# An antibody Fv against an acyl carrier protein

The target is an acyl carrier protein from Eubacteriales: MDRNEILNKLREIFSDKLKIVSNPEMVNESTNLSTDYNIDSMKVISLIVELEELFGISIDSEDITIETLTEVGKLITFIENGK

The starting binder is an antibody Fv: VH: DVQLQESGPSLVKPSQTLSLTCSVTGDSMTLGESSWIRKFPGNRLEYMGFVVSKRLIYYNPSLKSRISITRDTSKNQYYLDLNSVTTEDTATYYCANNFGEYWGQGTLVTVSA VL: DIVLTQSPATLSVTPGNSVSLSCRASQSISTNLHWYQQKSHESPRLLIKYANQLLSGIPSRFSGSGSGTDFTLSINSVETEDFGMYFCQQSRGFHFTFGGGTKLEIK

Binder residues are labelled heavy or light, and residues with neither label belong to the target. Numbering runs sequentially along each chain and follows no antibody scheme. All structures and binding effects described here are computed predictions, and none has been measured in an experiment.

The site centres on a target helix bearing S41 and the hydrophobic M42, I45 and I48. At one end, the light chain meets a loop holding N38 and D40. At the other, heavy CDR-H2 reaches E52 and the loop around D60 and S61. Each step makes one or more replacements in the best design so far and is compared with that design.

## CDR-H2 and the light chain near N38

The first step, heavy K54R, ranks about the same as the starting design. The lysine only grazes S58, and the arginine finds no lasting contact with the target. Next door, heavy S53 loses its hydrogen bond to E52 at no evident cost. The lysine stays.

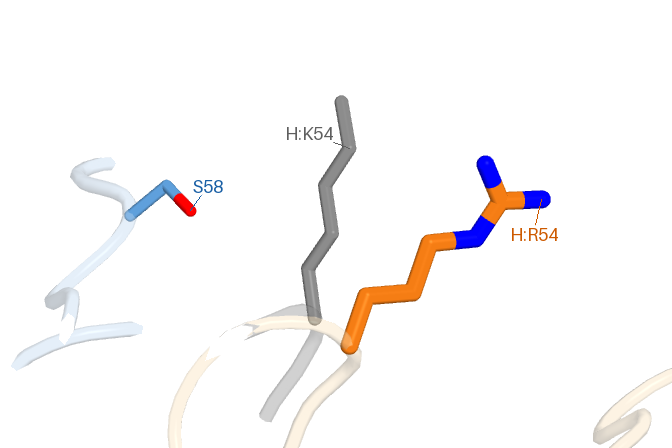
Heavy K54R beside target S58, with the old side chain in gray, the new one in orange and the target in blue. Here and below, any dashes link polar atoms that lie close in one sampled model; the text goes by what most predictions agree on, which may be fewer bonds.

Light N32K, in CDR-L1, ranks worse. The asparagine rests against D40, so a lysine might seem to offer a salt bridge, but the variant cannot be placed reliably on the target. The longer side chain may not fit here, though there are no dependable contacts to confirm this. The replacement is dropped.

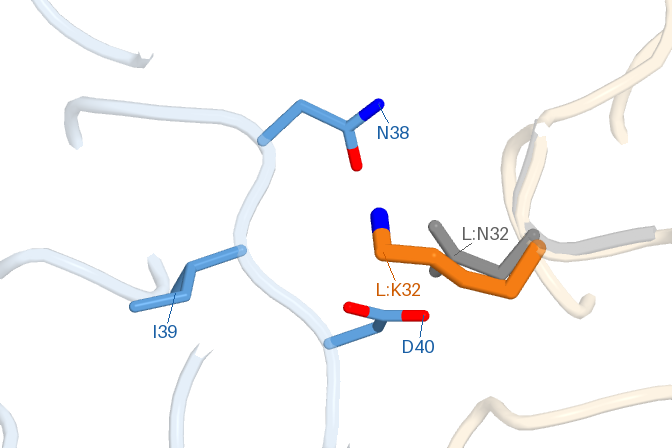
Light N32K, laid onto the earlier design's pose, with target N38, I39 and D40.

Together, heavy S53K, light N32Y and light F94V are inferior by the score. In the starting design, heavy S53 hydrogen-bonds to E52 and light N32 lies against D40, while light F94 touches S41, I45 and I66 and has a backbone hydrogen bond to S41. The variant's binding geometry is uncertain, and no single replacement can be blamed. The starting design is retained.

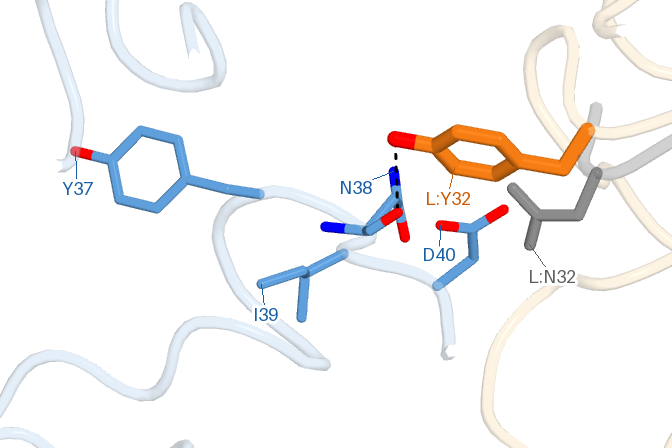
Light N32Y with target Y37, N38, I39 and D40.

Light S30F leaves the ranking essentially unchanged. The serine's hydrogen bond to N38 gives way to a ring lying against the same residue, which may be an even trade. Across the interface, heavy R55 loses its salt bridge with D60. The serine is kept.

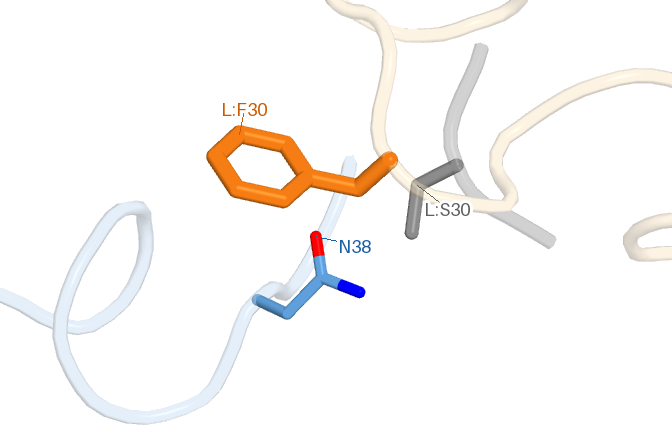
Light S30F next to target N38.

With heavy L56F, the design ranks far better. The leucine sits against I48 and S61, and the phenylalanine keeps both while also reaching I59. Its broader ring probably fills the hydrophobic space between helix and loop more completely. The neighbouring heavy R55 gains backbone hydrogen bonding with S61 and a salt bridge with D63, suggesting that CDR-H2 settles more closely along the target loop. This becomes the best design so far.

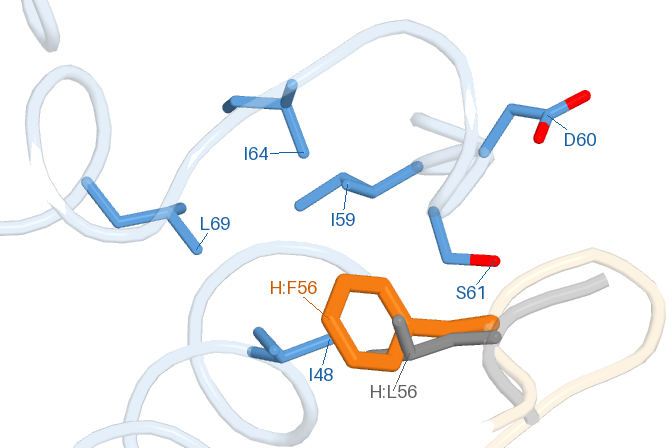
Heavy L56F among target I48, I59, D60, S61, I64 and L69.

Tried on this new background, heavy K54R makes no appreciable difference. The lysine has no stable partner, and the arginine merely brushes S58. The salt bridge from heavy R55 to D63 disappears, which suggests that it contributes little to the preceding gain. The replacement is not carried forward.

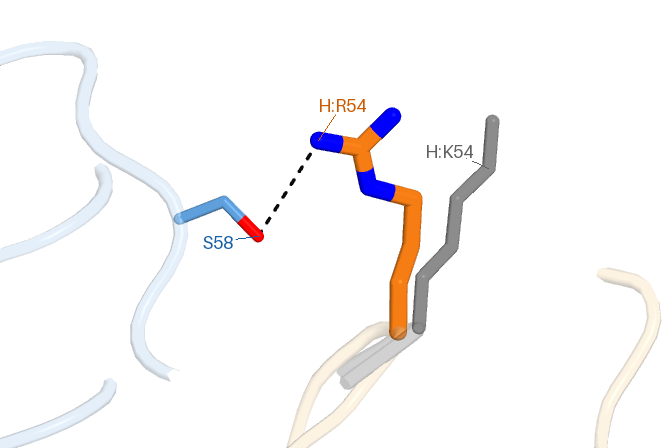
Heavy K54R near target S58.

## Around D40 and the central helix

Light Y50F, in CDR-L2, is far inferior by the score. The tyrosine hydrogen-bonds to D40 and lies against both D40 and K43. Phenylalanine, which lacks only the hydroxyl, still touches D40 but loses the hydrogen bond and the K43 contact. A carboxylate at an interface generally needs donors to replace the water it sheds, so the missing hydroxyl is the likely cause. The bridge from heavy R55 to D63 also goes, but the previous step loses it without harm. The tyrosine stays.

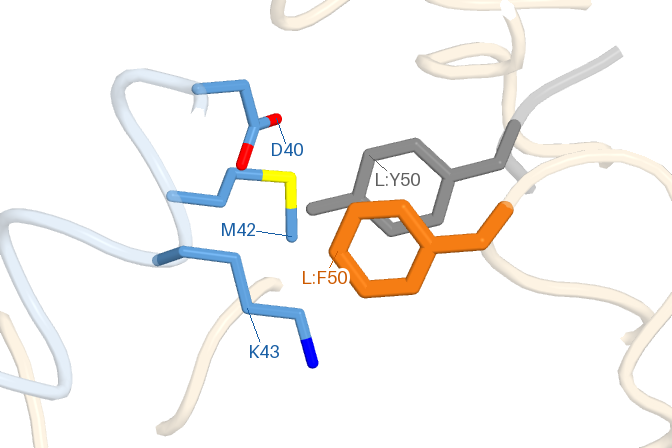
Light Y50F with target D40, M42 and K43.

In CDR-H3, heavy F99H ranks better. Histidine preserves the phenylalanine's packing against M42 and I45 and adds a hydrogen bond to S46. A flat ring with polar nitrogens seems well suited to this part of the helix, where a hydroxyl sits beside hydrophobic side chains. The gain comes even though heavy R55 loses its bridge to D63 and light F94 loses contact with I45. Heavy H99 joins heavy F56 in the best design so far.

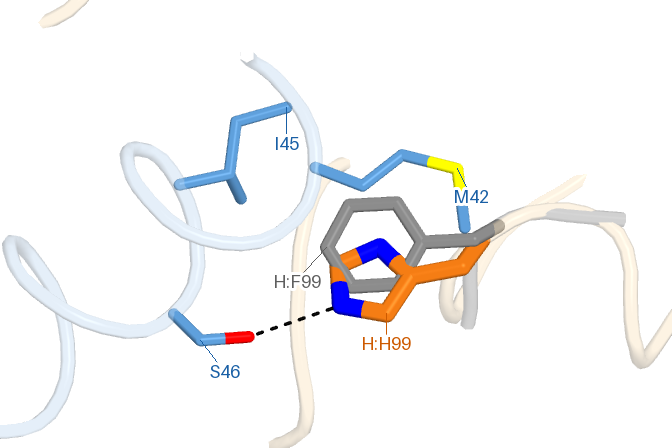
Heavy F99H with target M42, I45 and S46.

Heavy L31N, in CDR-H1, comes out about level. The leucine makes no consistent contact, and the asparagine only skims V49. The position appears too peripheral for the change in polarity to matter, and the replacement is not adopted at this step.

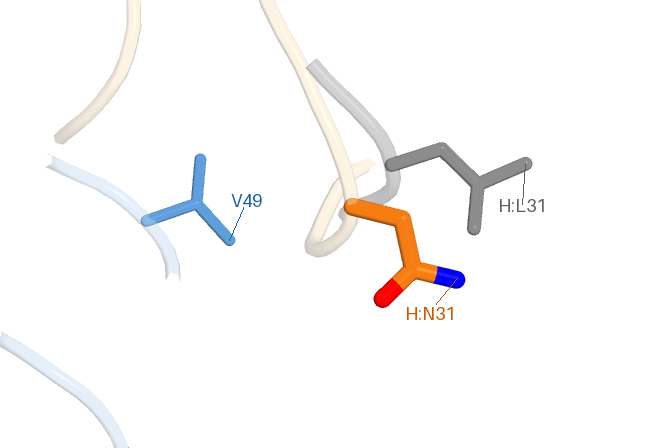
Heavy L31N near target V49.

Light G93E, in CDR-L3, ranks worse. The glycine has a backbone hydrogen bond to S41, whereas the glutamate hardly meets that residue. Glycine permits backbone shapes that other residues resist, so the loop may need it to close around S41. An added negative charge may also be unwelcome near D40. New contacts appear elsewhere, with heavy F56 touching I66, light F94 regaining I45 and light R92 hydrogen-bonding to N38, but they evidently do not compensate. The glycine is kept.

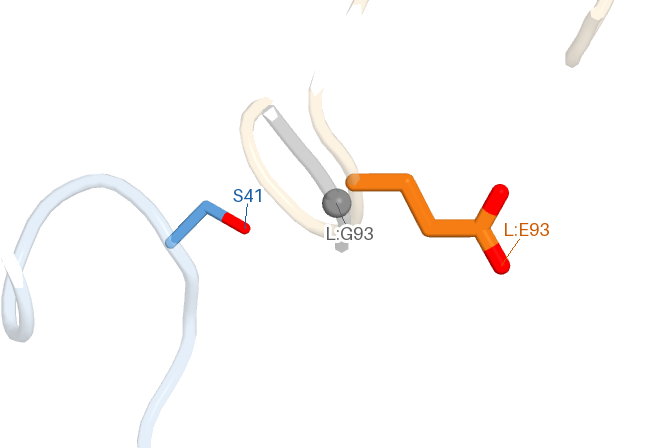
Light G93E beside target S41.

## E52, the D60 loop and neighbouring contacts

The combination of heavy L31N, heavy S53G and heavy I57R is superior by the score. Heavy N31 again only skims V49. Heavy G53 gives up the serine's hydrogen bond and is scarcely in touch with E52, while heavy R57 keeps the backbone hydrogen bond to S61 that the isoleucine makes.

The clearest new contacts belong to the unchanged heavy K54, which now lies against E52 and S58 and forms a backbone hydrogen bond to E52. Meanwhile, heavy F56 loses its packing against I59. The glycine may let CDR-H2 bend into a closer fit, but that is an inference. Heavy L31N alone is neutral and the other two are not tested separately, so the credit belongs to the set. All three are carried forward.

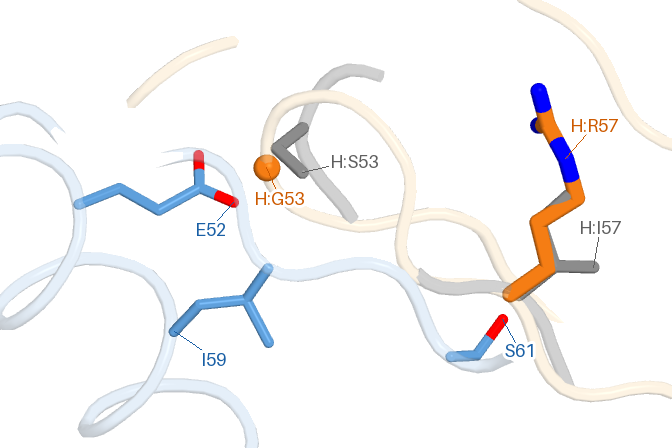
Heavy I57R and heavy S53G with target E52, I59 and S61.

A step combining heavy R55N, heavy H99F and light F94Y ranks worse. Heavy N55 still touches D60 and hydrogen-bonds to it, but lacks the arginine's salt bridge and its main-chain hydrogen bond with S61. Heavy F99 keeps M42 and I45 and gives up the bond to S46. Light Y94 retains the contacts with S41 and I66 but loses V44. Elsewhere, heavy F56 loses a main-chain hydrogen bond with I59, and light R92 gains a hydrogen bond to the backbone of I39.

Undoing the favorable histidine plausibly accounts for part of the decline, although this step cannot separate the three effects. None of the replacements is kept.

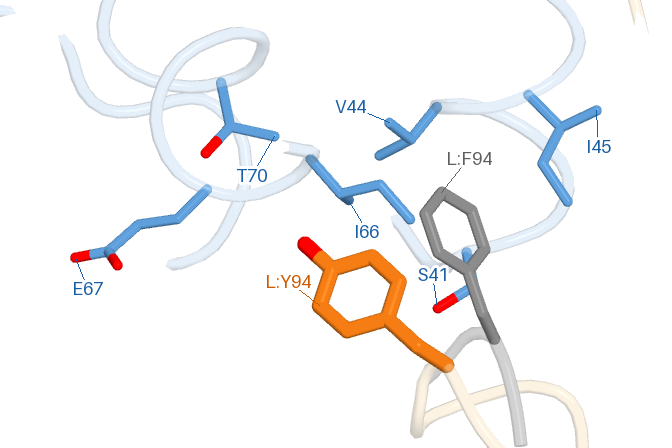
Light F94Y among target S41, V44, I45, I66, E67 and T70.

Heavy K54R, now tried beside heavy G53, again ranks about the same. The arginine reproduces the lysine's backbone hydrogen bond to E52 and its packing against E52 and S58. The larger charged group appears to add nothing, and the lysine remains.

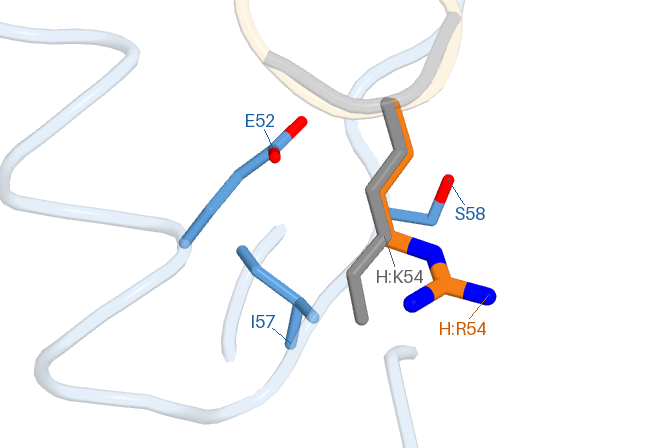
Heavy K54R with target E52, I57 and S58.

The ranking also holds steady with heavy R55K. The lysine stays against D60 without the arginine's salt bridge, keeps the main-chain pairing with S61 and adds further backbone hydrogen bonding to that residue. As in the light S30F step, losing the D60 bridge brings no evident penalty, so packing and backbone contacts may matter more here than the charge pair. The arginine is retained.

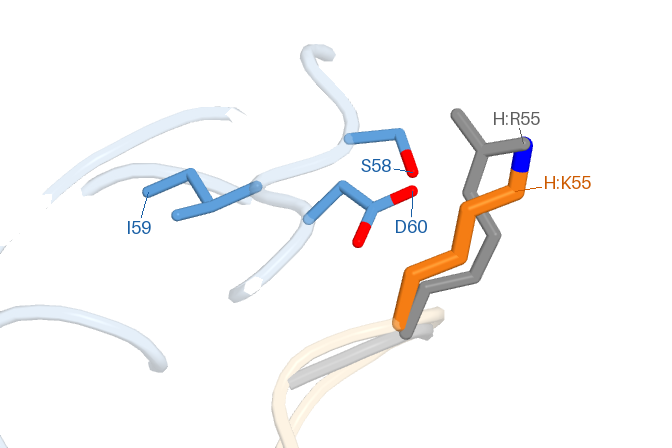
Heavy R55K with target S58, I59 and D60.

Heavy K54E reverses a charge and ranks on a par with the best design so far. The glutamate loses the backbone hydrogen bond to E52 and only brushes E52 and S58, as might be expected of an acid near another acid. Heavy R55 gains a hydrogen bond to the backbone of S58, which may offset the loss. The replacement is not kept.

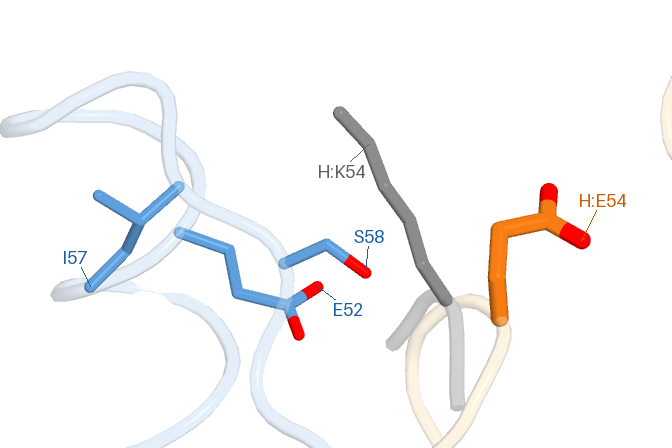
Heavy K54E with target E52, I57 and S58.

## The whole interface

The best design overall carries heavy L31N, heavy S53G, heavy L56F, heavy I57R and heavy F99H, with the light chain unchanged. It ranks far better than the start, and its interface is predicted with confidence.

Its sequence is: VH: DVQLQESGPSLVKPSQTLSLTCSVTGDSMTNGESSWIRKFPGNRLEYMGFVVGKRFRYYNPSLKSRISITRDTSKNQYYLDLNSVTTEDTATYYCANNHGEYWGQGTLVTVSA VL: DIVLTQSPATLSVTPGNSVSLSCRASQSISTNLHWYQQKSHESPRLLIKYANQLLSGIPSRFSGSGSGTDFTLSINSVETEDFGMYFCQQSRGFHFTFGGGTKLEIK

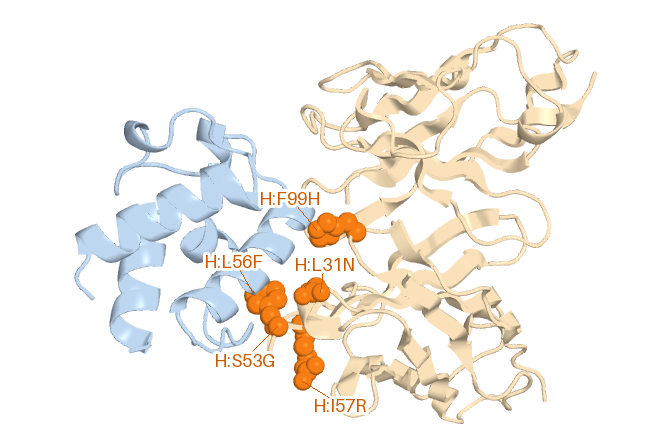
The final complex, with the target in pale blue, the binder in pale orange and the side chains that differ from the start as orange spheres.

Against this target, the predictions favor hydrophobic cover for the central helix, with polar groups where the target offers a hydrogen-bonding partner. Heavy F50, heavy V52 and light F96 cover the patch of M42, I45 and I48, and light F94 lies against V44 and I66. The clearest gain in predicted binding comes from phenylalanine at heavy 56, which in the final design touches I48, S61 and L69. At heavy 99, histidine is preferred to phenylalanine, probably because it can both pack and bond to S46.

Around D40 and S41, the predictions favor keeping the light chain's polar contacts, with tyrosine at light 50, asparagine at light 32 and glycine at light 93. The changes to avoid are removing the hydroxyl of light Y50 above all, and also placing lysine at light 32 or glutamate at light 93.

Along E52 and the D60 loop, the modelled interface relies largely on packing and backbone hydrogen bonds from heavy 54 to 57. Heavy G53 and heavy R57 are favored as a set with heavy N31. Although this surface is acidic, charge pairing alone is a poor guide: lysine, arginine and glutamate rank alike at heavy 54, and lysine serves at heavy 55 even without a salt bridge.